Biochemist: The target is an anti-anti-sigma factor from Actinomycetes, with this sequence: METGPGTVRLHVTGDLDYETTEELVGAVRPRLTGRPAPDDLHLDFAALSTCDSTGLSGLLLIHRLAGARGTRLHLDNRPRFLERFLEITGTLEHLTAPPGEEPPGQAEDPERQPGAV

The starting binder is a nanobody, numbered sequentially along its chain: EVQLVESGGGLVQPGGSLRLSCAASGFTISTNGMAWFRQAPGKEREGVSGIDARNGNAYYADSVKGRFTISSDNAKNTVYLQMNSLRPEDTAVYYCARVRFIFEDMGGPVEYPYWGKGTLVTVSS

The two are predicted to dock like this:
Amino acid sequence: METGPGTVRLHVTGDLDYETTEELVGAVRPRLTGRPAPDDLHLDFAALSTCDSTGLSGLLLIHRLAGARGTRLHLDNRPRFLERFLEITGTLEHLTAPPGEEPPGQAEDPERQPGAV
Amino acid sequence: EVQLVESGGGLVQPGGSLRLSCAASGFTISTNGMAWFRQAPGKEREGVSGIDARNGNAYYADSVKGRFTISSDNAKNTVYLQMNSLRPEDTAVYYCARVRFIFEDMGGPVEYPYWGKGTLVTVSS
Repeated sequence: METGPGTVRLHVTGDLDYETTEELVGAVRPRLTGRPAPDDLHLDFAALSTCDSTGLSGLLLIHRLAGARGTRLHLDNRPRFLERFLEITGTLEHLTAPPGEEPPGQAEDPERQPGAV
Repeated sequence: EVQLVESGGGLVQPGGSLRLSCAASGFTISTNGMAWFRQAPGKEREGVSGIDARNGNAYYADSVKGRFTISSDNAKNTVYLQMNSLRPEDTAVYYCARVRFIFEDMGGPVEYPYWGKGTLVTVSS
């Protein structure tokens, strides 16, 4: 199956946590699994207030779903707290790398402080 | 308690205009996304327009672009939908909702935990 042209863009407001993560994943999944698959999925976080470990797990799932279709995931307008959270957990490069350009070896480092904040 | 009260619907002839209001309580719209949805008889609920009340950026379904304008008044905690050049196809019950994400094409989810009773818009000669 070829990756189709197109861009899906959505704006995320408020919190990304245990109450909201399934809602986000559920909103995004049909756009990633339909035909044709988009070339790019942009999640815009300019209005994001918080993100915890459940939120991060949701982003990792979205990244996996996008990757299965060759869709590039973009985490646009990341607030400083989100940028830091992704850096501390060792997930920033994984979540923002182009499809098929993940670093060799483990994508996550279990010795880091997962679930901070 | 989150509550949303839609108003401003009515009967109007094709080509006419209406302005809908959505008065919110139990939360502040200024830090939220807000959206209008509609459901015509026998059809699925669909997204109409959304607004990020923090920055005023607005988004519209293709079927209403150029005819509808969403806006917010943060001081009144109210969202508006100005509907111009109304068509019979716009006949529906209109609902507002607080949303956490707004797809720019308004093609996102149509199920939310809090709905008002809606306001009926009928476009008919």

How does it sit?

Structural biologist: All structures and binding effects here are computed; none of these binders has been made or tested. The binder's CDR3 runs along a target strand, making backbone hydrogen bonds with Arg9, His11 and, just beyond it, Thr13. The binder's Phe101 and Phe103 lie between that strand and a target helix bearing Leu24 and Ala27. Binder residues Arg100 and Asp105 form salt bridges with the helix's Glu23 and Arg31, while Tyr59 in CDR2 meets the target's His11.

Biochemist: What do Arg100Gln and Phe101Ile do in CDR3?

Structural biologist: Together they are predicted to strengthen binding, making this the best design so far. Gln100 gives up the Glu23 salt bridge but hydrogen-bonds to the target's Asp15 backbone. Ile101 keeps the target's Leu10, Glu23 and Leu24 while losing Val12 and Ala27, and the binder's Phe103 loses Val28. A compact hydrophobic side chain may fit better between strand and helix, but neither mutation is isolated.

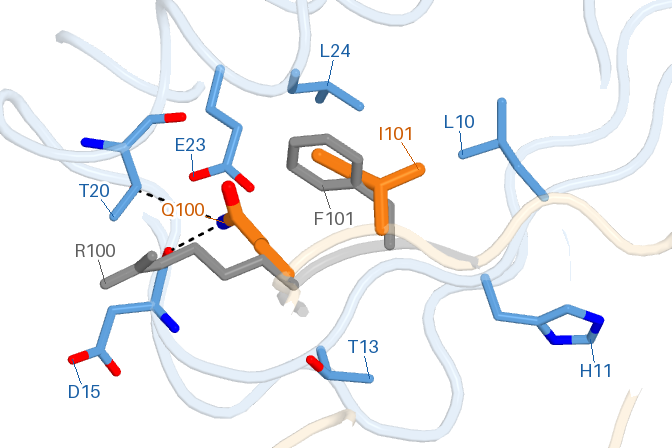
Arg100Gln and Phe101Ile near target Leu10, Asp15, Glu23 and Leu24, with old side chains gray, new ones orange and target residues blue. Only one of the repeated predictions is pictured each time, with dashes for its possible hydrogen bonds; the text counts only contacts that most of the models share.

Biochemist: On that design, what about Asp52Gln in CDR2 with Gln100Arg?

Structural biologist: The pair is computed to be favorable and is carried forward. Asp52 only grazed the target's Ala47, whereas the longer, neutral Gln52 hydrogen-bonds to Thr13. The restored Arg100 trades the Asp15 bond for packing against Glu23. Some contacts go, including the bond from the binder's Val99 to Thr13. The best design so far now differs from the start by Asp52Gln and Phe101Ile.

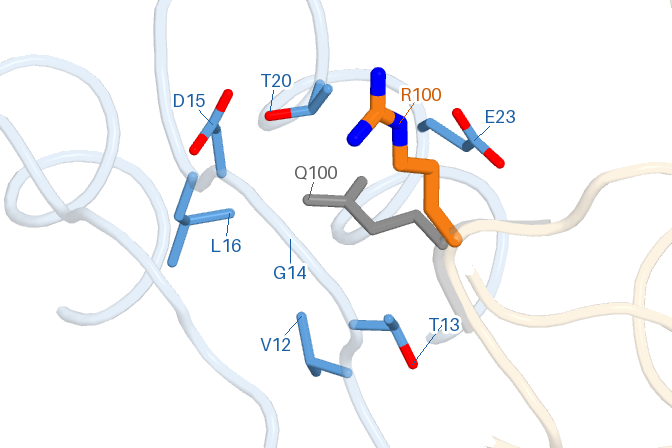
Gln100Arg beside target Thr13, Asp15, Thr20 and Glu23.

Biochemist: And Tyr59Phe with Phe103Ala?

Structural biologist: That is predicted to be neutral, so neither is kept. Without the hydroxyl, Phe59 rests on the target's His11 but cannot hydrogen-bond to it. Phe103 covered the target's Val8, Leu10, Ala27 and Arg31, while alanine hardly reaches that surface. The contacts don't explain why this costs so little.

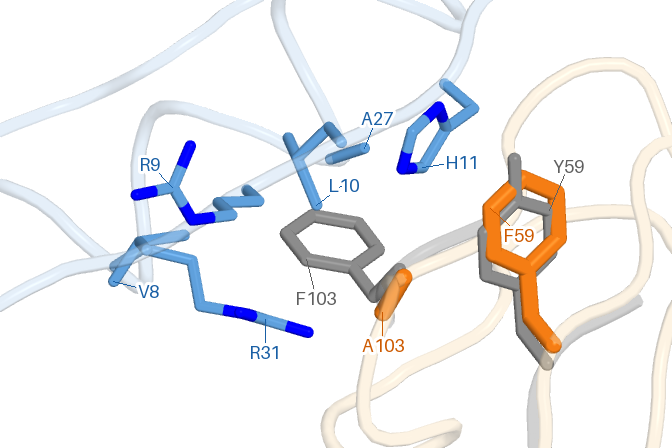
Phe103Ala and Tyr59Phe with target Val8, Leu10, His11, Ala27 and Arg31.

Biochemist: How do Phe103Leu and Asp105Glu fare in CDR3?

Structural biologist: They are predicted to weaken binding sharply and are dropped. Leu103 retains only the target's Leu10. Glu105 keeps its charge, yet loses the Arg31 salt bridge and merely brushes Thr7, and the binder's Pro109 leaves Ala27. Since the variant with alanine at 103 held up, I suspect the longer acid, though either mutation could contribute.

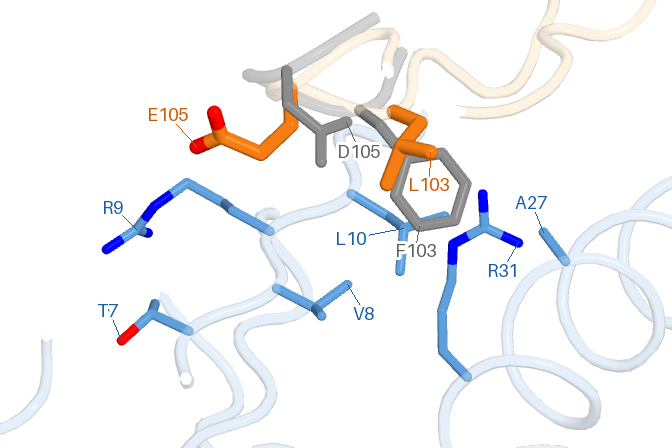
Phe103Leu and Asp105Glu near target Thr7, Leu10, Ala27 and Arg31.

Biochemist: What does Ala53Thr do in CDR2?

Structural biologist: Its predicted effect is neutral, and alanine stays. Neither residue has a stable contact with the target, so the added hydroxyl presumably finds no partner there.

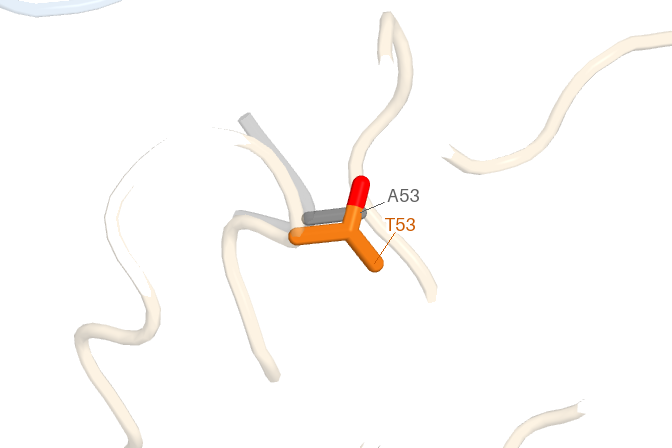
Ala53Thr, with no target residue close enough to be drawn.

Biochemist: What about Tyr59Gln with Ile101Asn?

Structural biologist: This variant is computed to be strongly unfavorable and is set aside. It has no reliable placement on the target, so I can't describe new contacts. Tyr59 had engaged the target's His11, and Ile101 its Leu10 and Leu24. A polar amide between leucines is a plausible problem, but the two effects can't be separated.

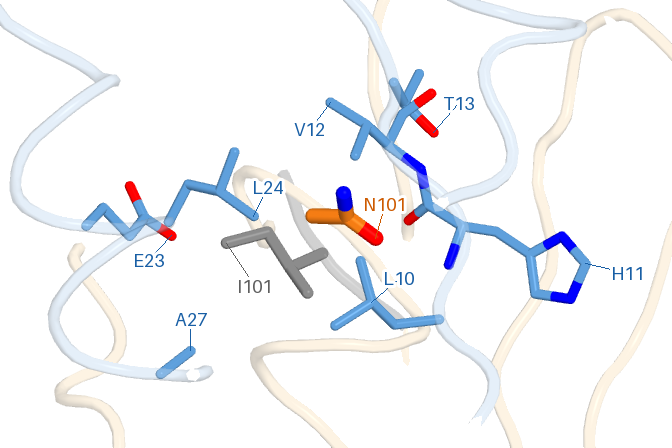
Ile101Asn, laid onto the earlier design's pose, near target Leu10, Val12, Leu24 and Ala27.

Biochemist: And Tyr59Arg with Phe103Asp?

Structural biologist: Predicted binding is essentially unchanged, and the best design so far stands. Arg59 packs against and hydrogen-bonds to the target's His11, as tyrosine did. Asp103 gives up Val8 and Ala27 but keeps Leu10 and forms a salt bridge with Arg31, which may offset the lost ring. Nearby contacts also rearrange, with the binder's Gln52 switching from Thr13 to the Val12 backbone.

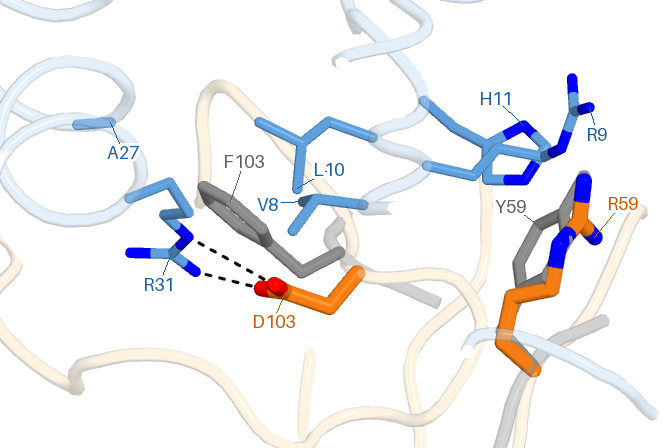
Phe103Asp and Tyr59Arg with target Leu10, His11 and Arg31.

Biochemist: What happens with Phe103Ile and Asp105Trp?

Structural biologist: They are predicted to be highly deleterious and are not kept. The binder's position becomes too uncertain to read contacts. Tryptophan is bulky and cannot replace aspartate's salt bridge to the target's Arg31. Both variants that replace Asp105 fare badly, which points toward that residue, although both also alter Phe103.

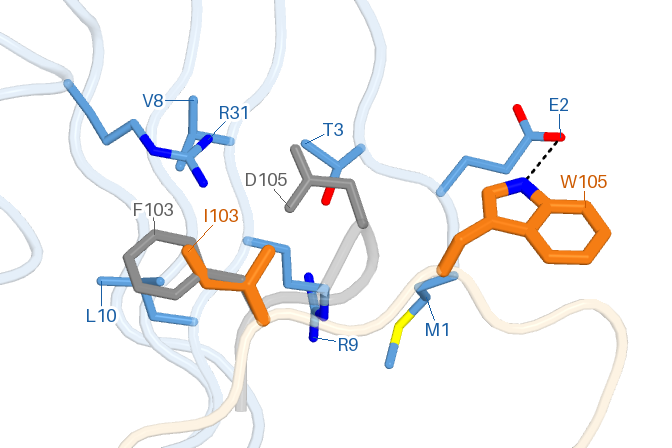
Phe103Ile and Asp105Trp with target Val8, Arg9, Leu10 and Arg31.

Biochemist: How about Glu104Gln in CDR3?

Structural biologist: It is predicted to be neutral, so glutamate remains. Gln104 loses packing against the target's His11 but keeps the hydrogen bond to it, along with the backbone pairing and packing at Arg9. The negative charge seems dispensable when an amide can make the same bonds.

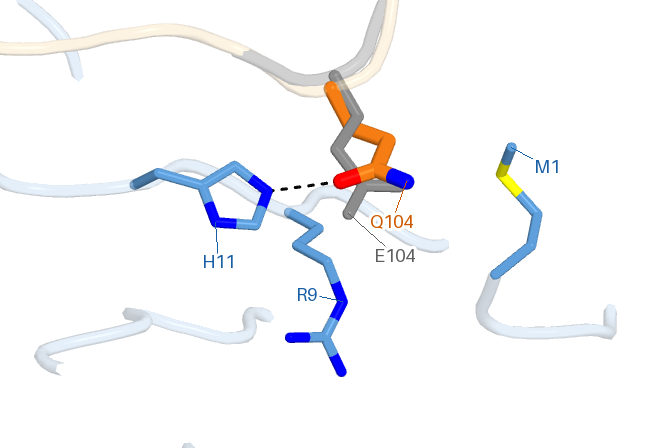
Glu104Gln beside target Arg9 and His11.

Biochemist: And Tyr59Ile with Phe103Ile?

Structural biologist: Computed binding stays about level, and neither mutation is adopted. Ile59 leans on the target's His11 without a hydrogen bond, which the binder's Asn57 now supplies. Ile103 keeps Leu10 and Arg31 but loses Val8 and Ala27. Isoleucine is thus tolerable at 103 in this setting, adding to the suspicion on Asp105Trp.

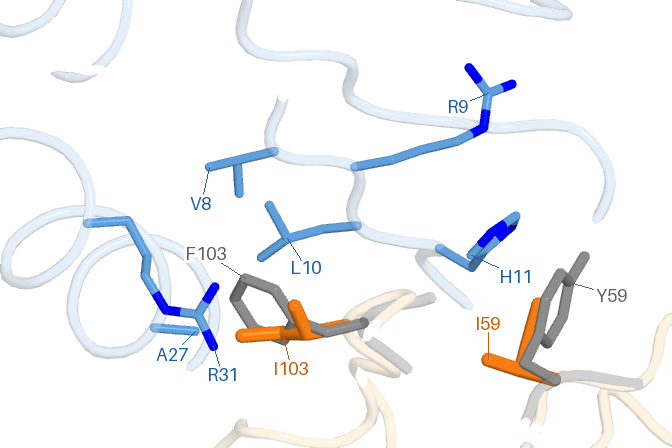
Phe103Ile and Tyr59Ile with target Val8, Leu10, His11, Ala27 and Arg31.

Biochemist: What does Tyr112Glu do, late in CDR3?

Structural biologist: The prediction is neutral, and tyrosine stays. It only skimmed the target's Glu23, and glutamate makes no lasting contact. The two acids are probably too far apart to repel much.

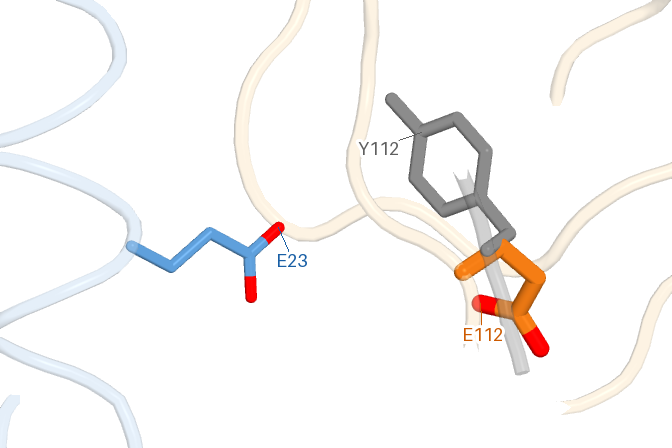
Tyr112Glu near target Glu23.

Biochemist: What about Thr31Lys in CDR1 with Asn55His in CDR2?

Structural biologist: They too are predicted to be neutral and are left behind. Lys31, like threonine, scarcely reaches the target's Thr13. His55 brushes the target's Ala46 and Ala47, where asparagine had no consistent contact. Both appear too peripheral to matter much.

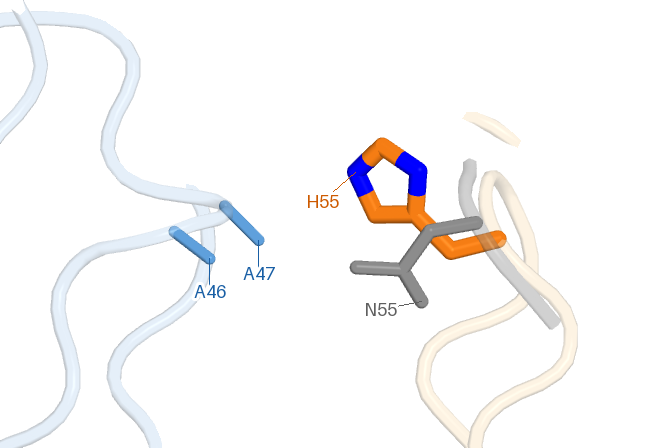
Asn55His beside target Ala46 and Ala47.

Biochemist: And Arg100Val?

Structural biologist: It makes no clear difference to predicted binding, so arginine is retained. Valine preserves the backbone bond with the target's Thr13 and the packing against Thr20 and Glu23, while the binder's Ile101 gains Ala27. Backbone pairing and packing apparently matter more here than positive charge.

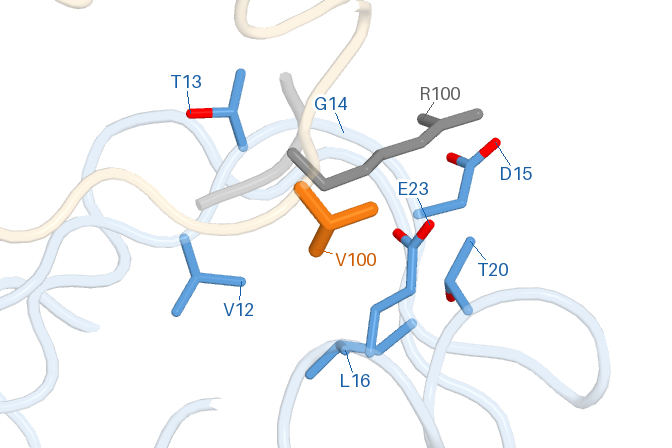
Arg100Val with target Thr13, Thr20 and Glu23.

Biochemist: How does Gly33Tyr in CDR1 fare with Phe103Leu?

Structural biologist: The pair is predicted to weaken binding greatly and is discarded. Tyr33 presses against the target's Thr13, which glycine hardly touched, and Leu103 keeps only Leu10 and Arg31. The binder shifts, Gln52 loses its bond to Thr13, and Tyr59 comes off His11. The large ring may crowd the interface, but both variants carrying Leu103 do poorly, so leucine could share the blame.

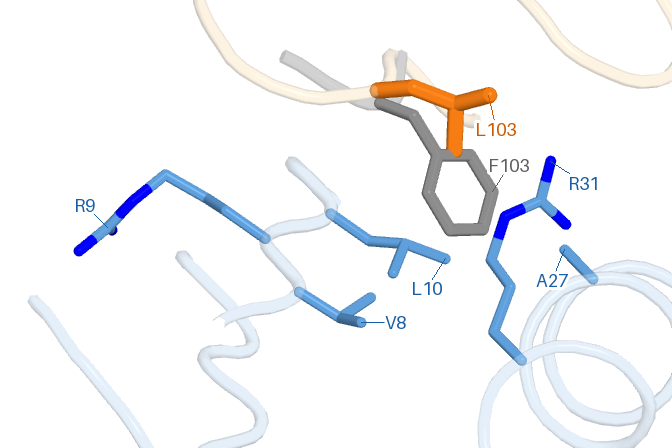
Phe103Leu near target Val8, Leu10, Ala27 and Arg31.

Biochemist: What about Ile102Met and Gly108Arg in CDR3?

Structural biologist: They are computed to be unfavorable and are not carried forward. Met102 keeps the backbone pairing with the target's His11, and Arg108, like glycine, only grazes Arg31. However, the binder's Arg100 loses its packing on Glu23, and Pro109 leaves Ala27. Replacing a strand-favoring isoleucine or a flexible glycine might reshape the loop, but the cause is unresolved.

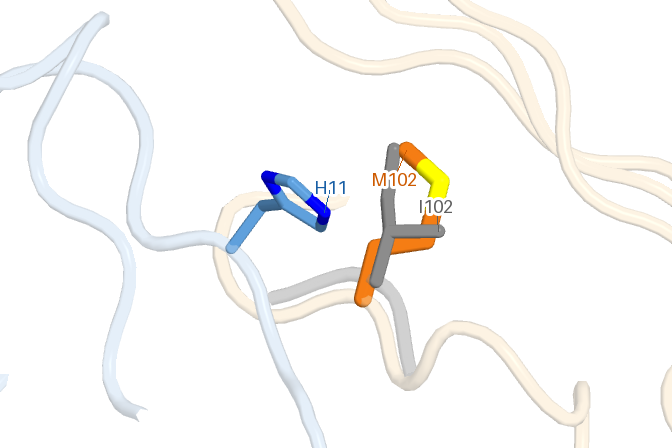
Ile102Met beside target His11.

Biochemist: And Gly33Ser in CDR1?

Structural biologist: It is predicted to be beneficial and becomes the best design so far. Where glycine made only glancing contact, serine packs against the target's Thr13 and hydrogen-bonds to it. This mutation stands alone, so it earns the credit. A small hydroxyl side chain seems to fill a space that tyrosine may overfill.

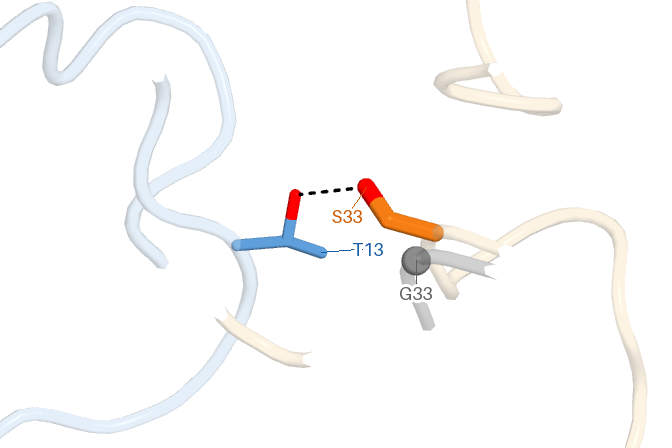
Gly33Ser beside target Thr13.

Biochemist: Which design is best overall?

Structural biologist: The one carrying Gly33Ser, Asp52Gln and Phe101Ile. Its interface is confidently modelled, with Arg100 again forming a salt bridge to the target's Glu23, and it is predicted to bind far more strongly than the start. Its sequence is: EVQLVESGGGLVQPGGSLRLSCAASGFTISTNSMAWFRQAPGKEREGVSGIQARNGNAYYADSVKGRFTISSDNAKNTVYLQMNSLRPEDTAVYYCARVRIIFEDMGGPVEYPYWGKGTLVTVSS

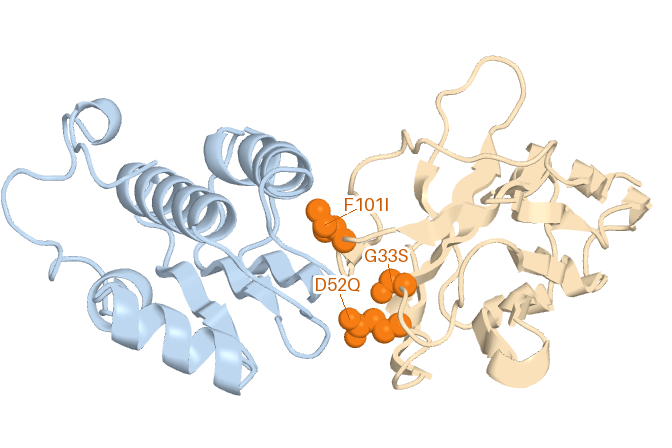
The whole final complex, with the target pale blue, the binder pale orange and side chains that differ from the start as orange spheres.

Biochemist: So what does this target want from a binder?

Structural biologist: The predictions favor a CDR3 whose backbone, at 100, 102 and 104, pairs with the target's Thr13, His11 and Arg9. They favor hydrogen-bonding side chains around Thr13, with a small serine at binder position 33 and probably glutamine at 52. A compact hydrophobic residue at 101 appears to suit the target's Leu10 and Leu24, and aspartate at 105 is worth keeping opposite Arg31.

Binder positions 59 and 103 accept varied side chains in the combinations tried, 100 accepts valine and 104 glutamine, while the peripheral mutations at 31, 53, 55 and 112 offer no predicted gain. The predictions argue against bulk at 33, a polar residue at 101, leucine at 103, replacing Asp105, and Ile102Met with Gly108Arg, though each of these warnings rests on paired mutations.